Client: How does a binder grip a site that combines an exposed strand edge, aromatic side chains and acidic groups? My target is a bacterial ASCH domain-containing protein.

Target sequence: MTAYWKEFQENNIEYKNTIQPQSFYFCDNKKDADECADLVVKKIKQATSPSVWWFEKNKEELPKVGDIAIVTDWNGNPKAIIRTTKVEIVKYKDITSEYAQLEGEGDKTLEYWKKVHWDYYTEEMNKFGEKPNEEMKIVCEYFETIW

Starting 94-residue minibinder: RHMVLALNLENIMSRIESVFDQMLGPEYEEYYNEFYDMMKERFGGDELSKEDYKEILDLLLKYLDEIKKEDGDLSEEKLEKVKEVMRKVFKRYQ

In silico complex, binder last:
Amino acid sequence: MTAYWKEFQENNIEYKNTIQPQSFYFCDNKKDADECADLVVKKIKQATSPSVWWFEKNKEELPKVGDIAIVTDWNGNPKAIIRTTKVEIVKYKDITSEYAQLEGEGDKTLEYWKKVHWDYYTEEMNKFGEKPNEEMKIVCEYFETIW
Amino acid sequence: RHMVLALNLENIMSRIESVFDQMLGPEYEEYYNEFYDMMKERFGGDELSKEDYKEILDLLLKYLDEIKKEDGDLSEEKLEKVKEVMRKVFKRYQ
């Protein structure tokens, strides 16, 4: 990790005085985390879709344009560095096929996007005795792979 | 899908090393190595909770920034203050 961040700084002088960002993997299992990291490396996956509910429950600030993060595989190995390019709050029912294509998961259809995200929001909200609904607000976090 | 914060010790310590580097400059290594040994002894093999990670990082940023504002080269006085910061960070885990 340290060598990876220093290599990036050496090749991207605008970040030479930047503290190493947080590291994240996608999803909650090895297969999906490794697959999503590969999609990010290939610049196929260009967005992530947490709920506003999650930020409120965890008392976390929304992402901001210009924020960077290190994407890891399941085992914590660095795979890519991403930079947030746009943040948009959209109701679940208003998510478009164009956005699903940009998020780039599975067959990249809106049908696939809605199924996997409904299951994900259901799982996280059920821990608090709550349920997703079509009007819930989604944080459409767009990013580019910069390393 | 959603991003999960990577909380394994080595990834956390890599970011903490970056904090030491940016806040203390090129002489950071001896302080970081001492802090790393303390962290490894206390938490080796275990993941930190998200809450513990955030608290450790916030305390380090706060207290090392105070030391950085003290101009000049490394001294016994500055080293003692860094050690005090490390003790304050670990007080919660004793």

Consultant: It has to replace the water around polar groups while covering nonpolar surface. This binder pairs a short N-terminal strand with the target's strand and lays a helix alongside. All structures and binding effects here are computed predictions, not measurements. Each design changes the template, meaning the best binder so far.

Client: What does A6→Y + K50→R do?

Consultant: Binder A6 pairs its backbone with target S23, and K50 forms a salt bridge with target E60. The design ranks worse. Both links survive, while tyrosine reaches target Y25, N75 and G76, and arginine reaches target W54. Binder S14 loses its hydrogen bonds to target T2, which may offset those gains.

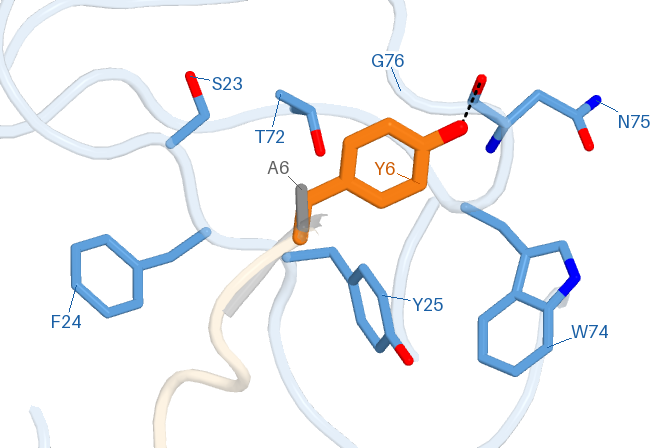
A6→Y near target S23, Y25, N75 and G76, with the old side chain gray, the new one orange and target residues blue. Only one of the repeated predictions is pictured each time, with dashes for its possible hydrogen bonds; the text counts only contacts that most of the models share.

Client: And D21→E?

Consultant: D21 has no steady partner on the target. Predicted affinity increases, and this becomes the template. E21 forms a salt bridge with target K6, probably because the extra methylene brings the same charge within reach.

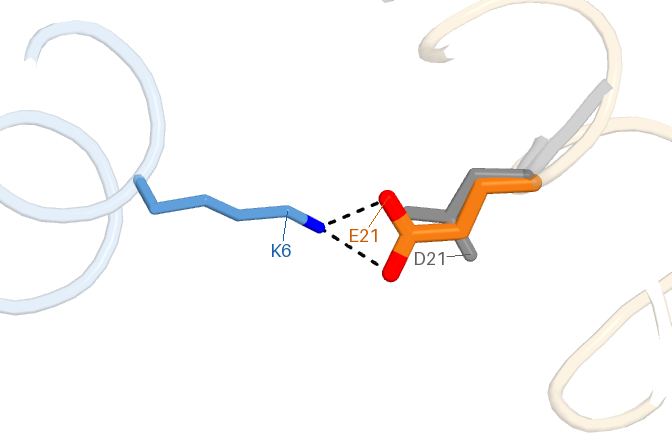
D21→E beside target K6.

Client: What about M3→E + S14→E?

Consultant: M3 lies against target F24, F26, T48 and I82; S14 touches target M1 and hydrogen-bonds to T2 and Q20. The modelled interaction gets weaker. E3 keeps the aromatic contacts but sits near target E141, where like charges probably repel. E14 loses the serine's hydrogen bonds, so either change could be responsible.

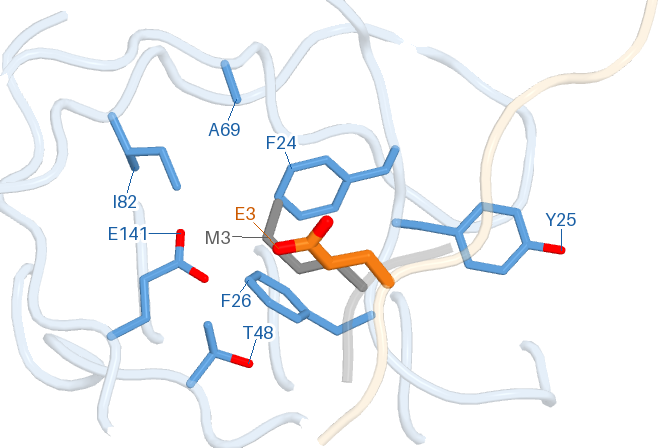
M3→E among target F24, F26, T48 and E141.

Client: How does L61→R fare?

Consultant: L61 only grazes target I19. This change is predicted to diminish binding. Arginine finds no lasting partner, and the contacts offer little explanation.

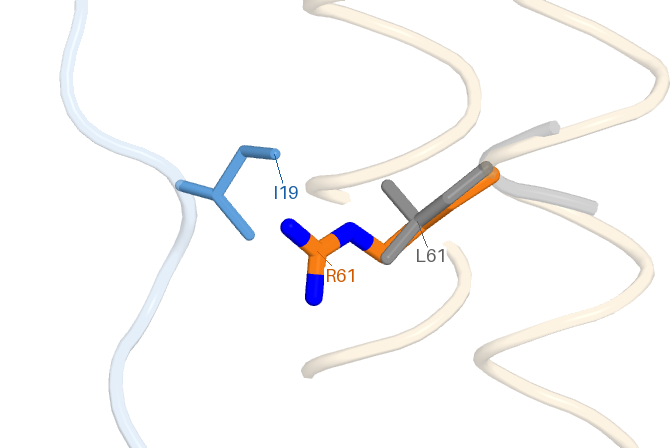
L61→R near target I19.

Client: And D71→N?

Consultant: D71 sits in a loop without steady target contact. The design ranks worse. Asparagine makes none either. Contacts shift elsewhere, with binder N11 trading target G76 for S23, but no clear cause emerges.

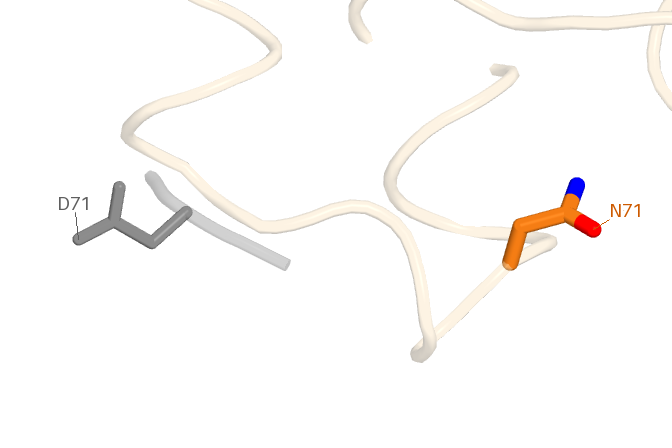
D71→N, with the old binder laid onto the new pose and no target residue close enough to draw.

Client: What happens with R1→Y + L5→I + V19→E?

Consultant: R1 touches target C27, E105 and V116 and forms a salt bridge with D32, while its backbone hydrogen-bonds to target T48, E103 and E105. L5 rests against target Q22 and F24, and V19 against target I19. Predicted affinity decreases sharply. The binder cannot be placed reliably, so there are no new contacts to interpret.

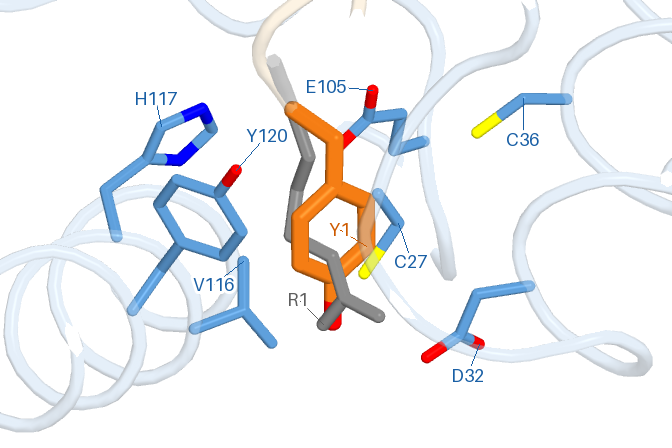
R1→Y with target C27, D32, E105 and V116.

Client: What about R1→S + M3→K + E27→G?

Consultant: R1 has the contacts just described, M3 lies against the target's F24 and F26, and E27 has no steady target partner. The combination is predicted to stabilize the complex and becomes the template. S1 keeps the backbone bonds, adds others to target S49 and H117, and hydrogen-bonds through its hydroxyl to target K45, T48, E103 and E105. K3 still touches both phenylalanines and forms a salt bridge with target E141. Serine seems to fit this polar pocket, while lysine offers a greasy stem with a charged tip, though the credit cannot be divided here.

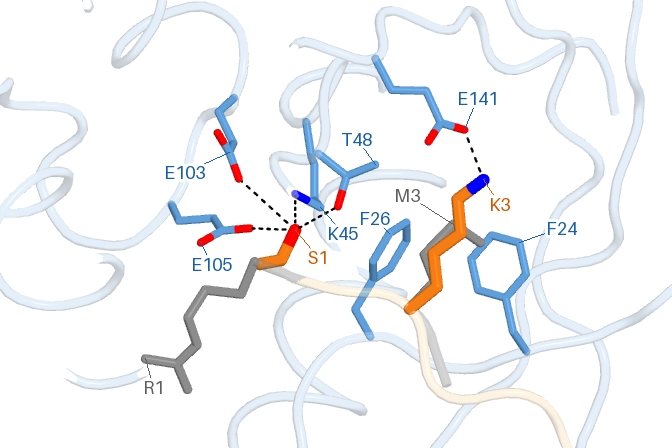
R1→S + M3→K among target F24, F26, K45, E103, E105 and E141.

Client: And S1→Y + V19→R + Q22→M?

Consultant: S1 holds that polar network, V19 touches target I19, and binder Q22 meets target N17, I19 and the K16 backbone. The design ranks far worse. Tyrosine reaches target D32, V116 and Y120 but loses serine's side-chain bonds and the S49 link. R19 hardly reaches target I19, and M22 drops the bond to target K16. Added surface apparently cannot repay these losses.

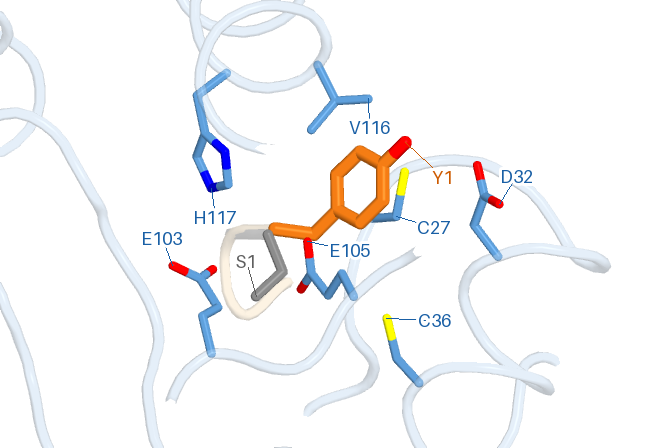
S1→Y near target D32, E103, E105 and V116.

Client: What does S1→A + V19→F do?

Consultant: It replaces the same pocket serine and the valine against target I19. Predicted affinity is essentially unchanged, and the template stays. Alanine retains target F26 and most backbone bonds, while F19 still touches target I19. Small size may therefore matter more than the hydroxyl, although F19 or binder S14's added bonding to target T2 could mask a loss.

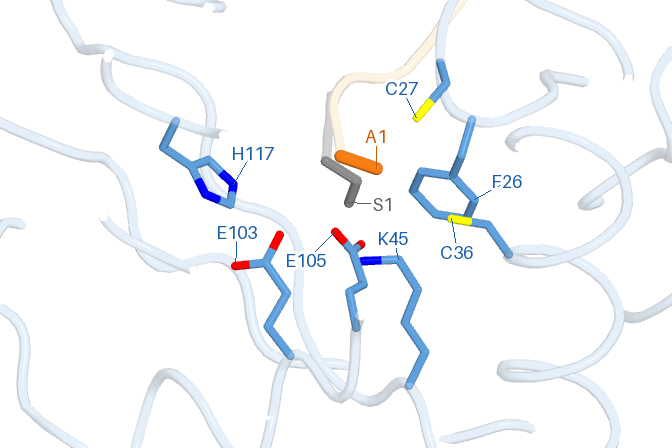
S1→A near target F26, K45, E103 and E105.

Client: How about K3→M + R92→K?

Consultant: K3 pairs with target E141; R92 hydrogen-bonds to target Q22 and pairs with target E60. These changes are predicted to destabilize the complex. Methionine keeps the aromatic contacts without the salt bridge, while K92 keeps its salt bridge without the hydrogen bond. That fits a preference for positive charge at position 3, without isolating it.

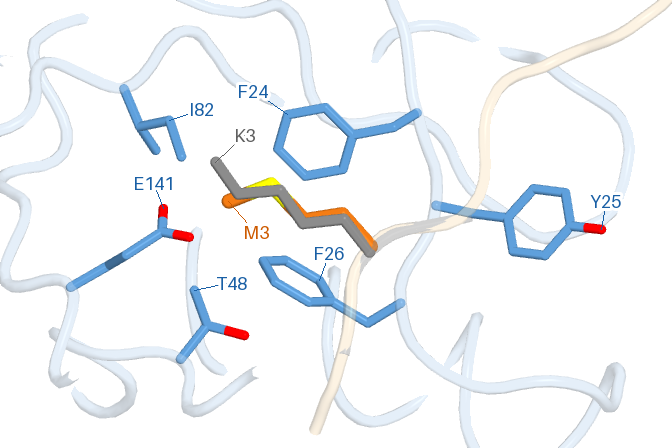
K3→M beside target F24, F26 and E141.

Client: And S1→L + V4→W?

Consultant: S1 occupies the polar pocket, and V4 meets target Y25 through backbone and side chain. The modelled interaction gets much weaker. Leucine lies toward target D32 and V116, lacking serine's side-chain bonds and S49 link. Tryptophan adds target C27, D28 and Y120, while binder H2 shifts toward target P50 and W54. The extra bulk may displace the N-terminal segment.

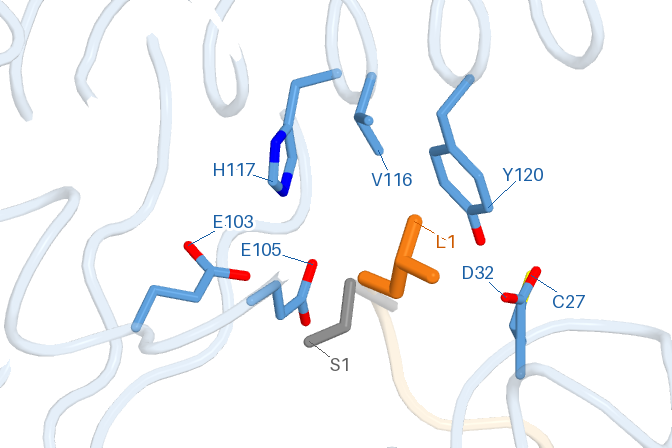
S1→L near target C27, D32, E105 and V116.

Client: What about S1→R + K3→R + R92→K?

Consultant: The old residues engage the target's pocket, E141, and Q22 with E60, respectively. Predicted affinity decreases greatly. R1 gains a salt bridge with target D32, and both existing bridges survive. However, serine's side-chain network disappears, along with the hydrogen bond to target Q22 and binder A6's backbone pairing. Matching charges alone seems insufficient.

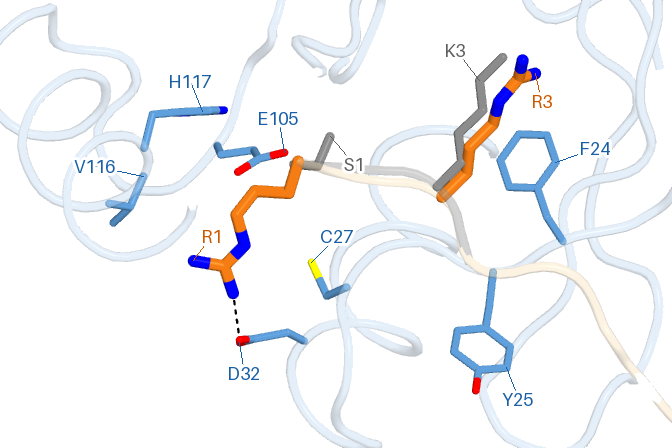
S1→R + K3→R with target F24, D32, E105 and H117.

Client: What does E17→Y + D46→G do?

Consultant: E17 touches and hydrogen-bonds to target T2; D46 has no steady target contact. The pair is predicted to boost binding and becomes the template. Y17 rests against target T2 without the hydrogen bond, and G46 gains no partner. The ring may cover that surface better, or glycine may ease its loop, but the contacts do not settle it.

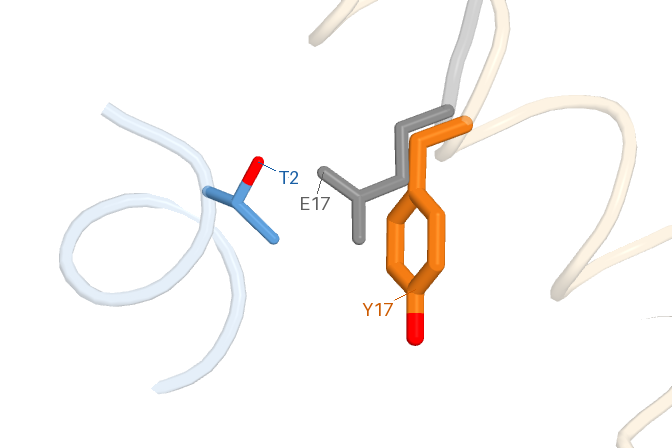
E17→Y beside target T2.

Client: And S1→R + V4→Q?

Consultant: S1 is bonded into the pocket, and V4 pairs with target Y25. This design ranks far worse. Arginine forms salt bridges with target D32 and E105, and glutamine adds a hydrogen bond to target Y120. Serine's side-chain bonds vanish and binder H2 shifts again, suggesting that the larger residues fit poorly.

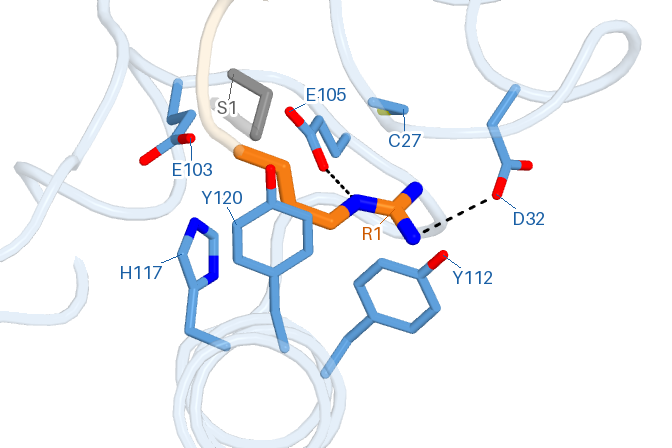
S1→R near target D32, E105, H117 and Y120.

Client: How does S1→W + V4→I + A6→T fare?

Consultant: S1 fills the pocket, while V4 and A6 pair with target Y25 and S23. The modelled interaction gets far weaker. Both pairings persist, with I4 adding target C27 and D28, and T6 bonding to target F24 and T72. Tryptophan reaches target C36, V116 and Y120 but loses serine's side-chain bonds and the backbone links to target S49 and H117, plausibly the main cost.

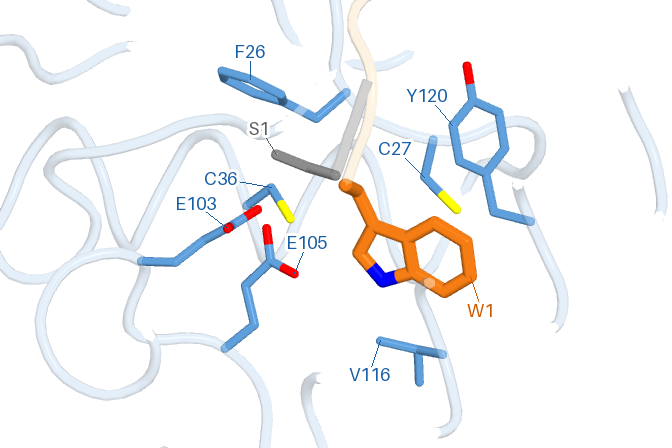
S1→W among target C27, C36, V116 and Y120.

Client: Which design is best overall?

Consultant: The template carrying R1→S + M3→K + E17→Y + D21→E + E27→G + D46→G. It ranks far better than the start, with a confidently predicted interface.

Its sequence: SHKVLALNLENIMSRIYSVFEQMLGPGYEEYYNEFYDMMKERFGGGELSKEDYKEILDLLLKYLDEIKKEDGDLSEEKLEKVKEVMRKVFKRYQ

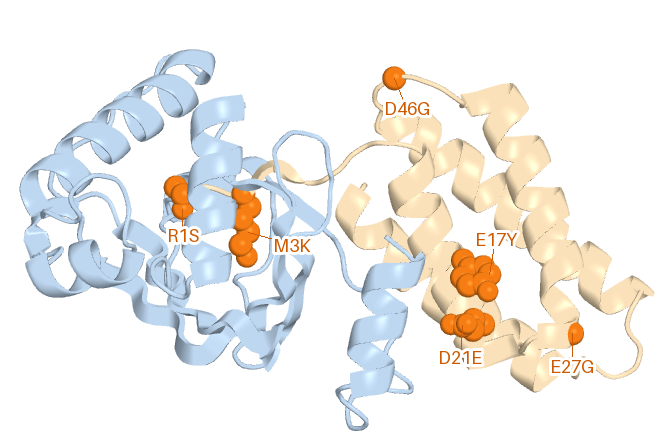
The final complex, with the target pale blue, the binder pale orange and side chains that differ from the start as orange spheres.

Client: So what does this target want from a binder?

Consultant: The predictions favor a small first residue, serine or alanine, whose backbone bonds to target T48, E103, E105 and H117. Binder positions 2, 4 and 6 pair their backbones with target C27, Y25 and S23. Lysine appears to suit position 3, crossing target F24 and F26 to reach E141.

Along the helix, they favor glutamate at 21 for target K6, the only gain isolated by a single change. The best design also has serine at 14 for target Q20, tyrosine at 17 against target T2 and a nonpolar residue at 19 against target I19. Farther along, binder K91 and R92 pair with target E61 and E60.

They argue against negative charge at position 3 and especially bulk at position 1. Every design replacing that serine with something larger ranks far worse, though always with other changes alongside. Extra contacts seem worth little when they cost the hydrogen bonds that seat the N-terminus.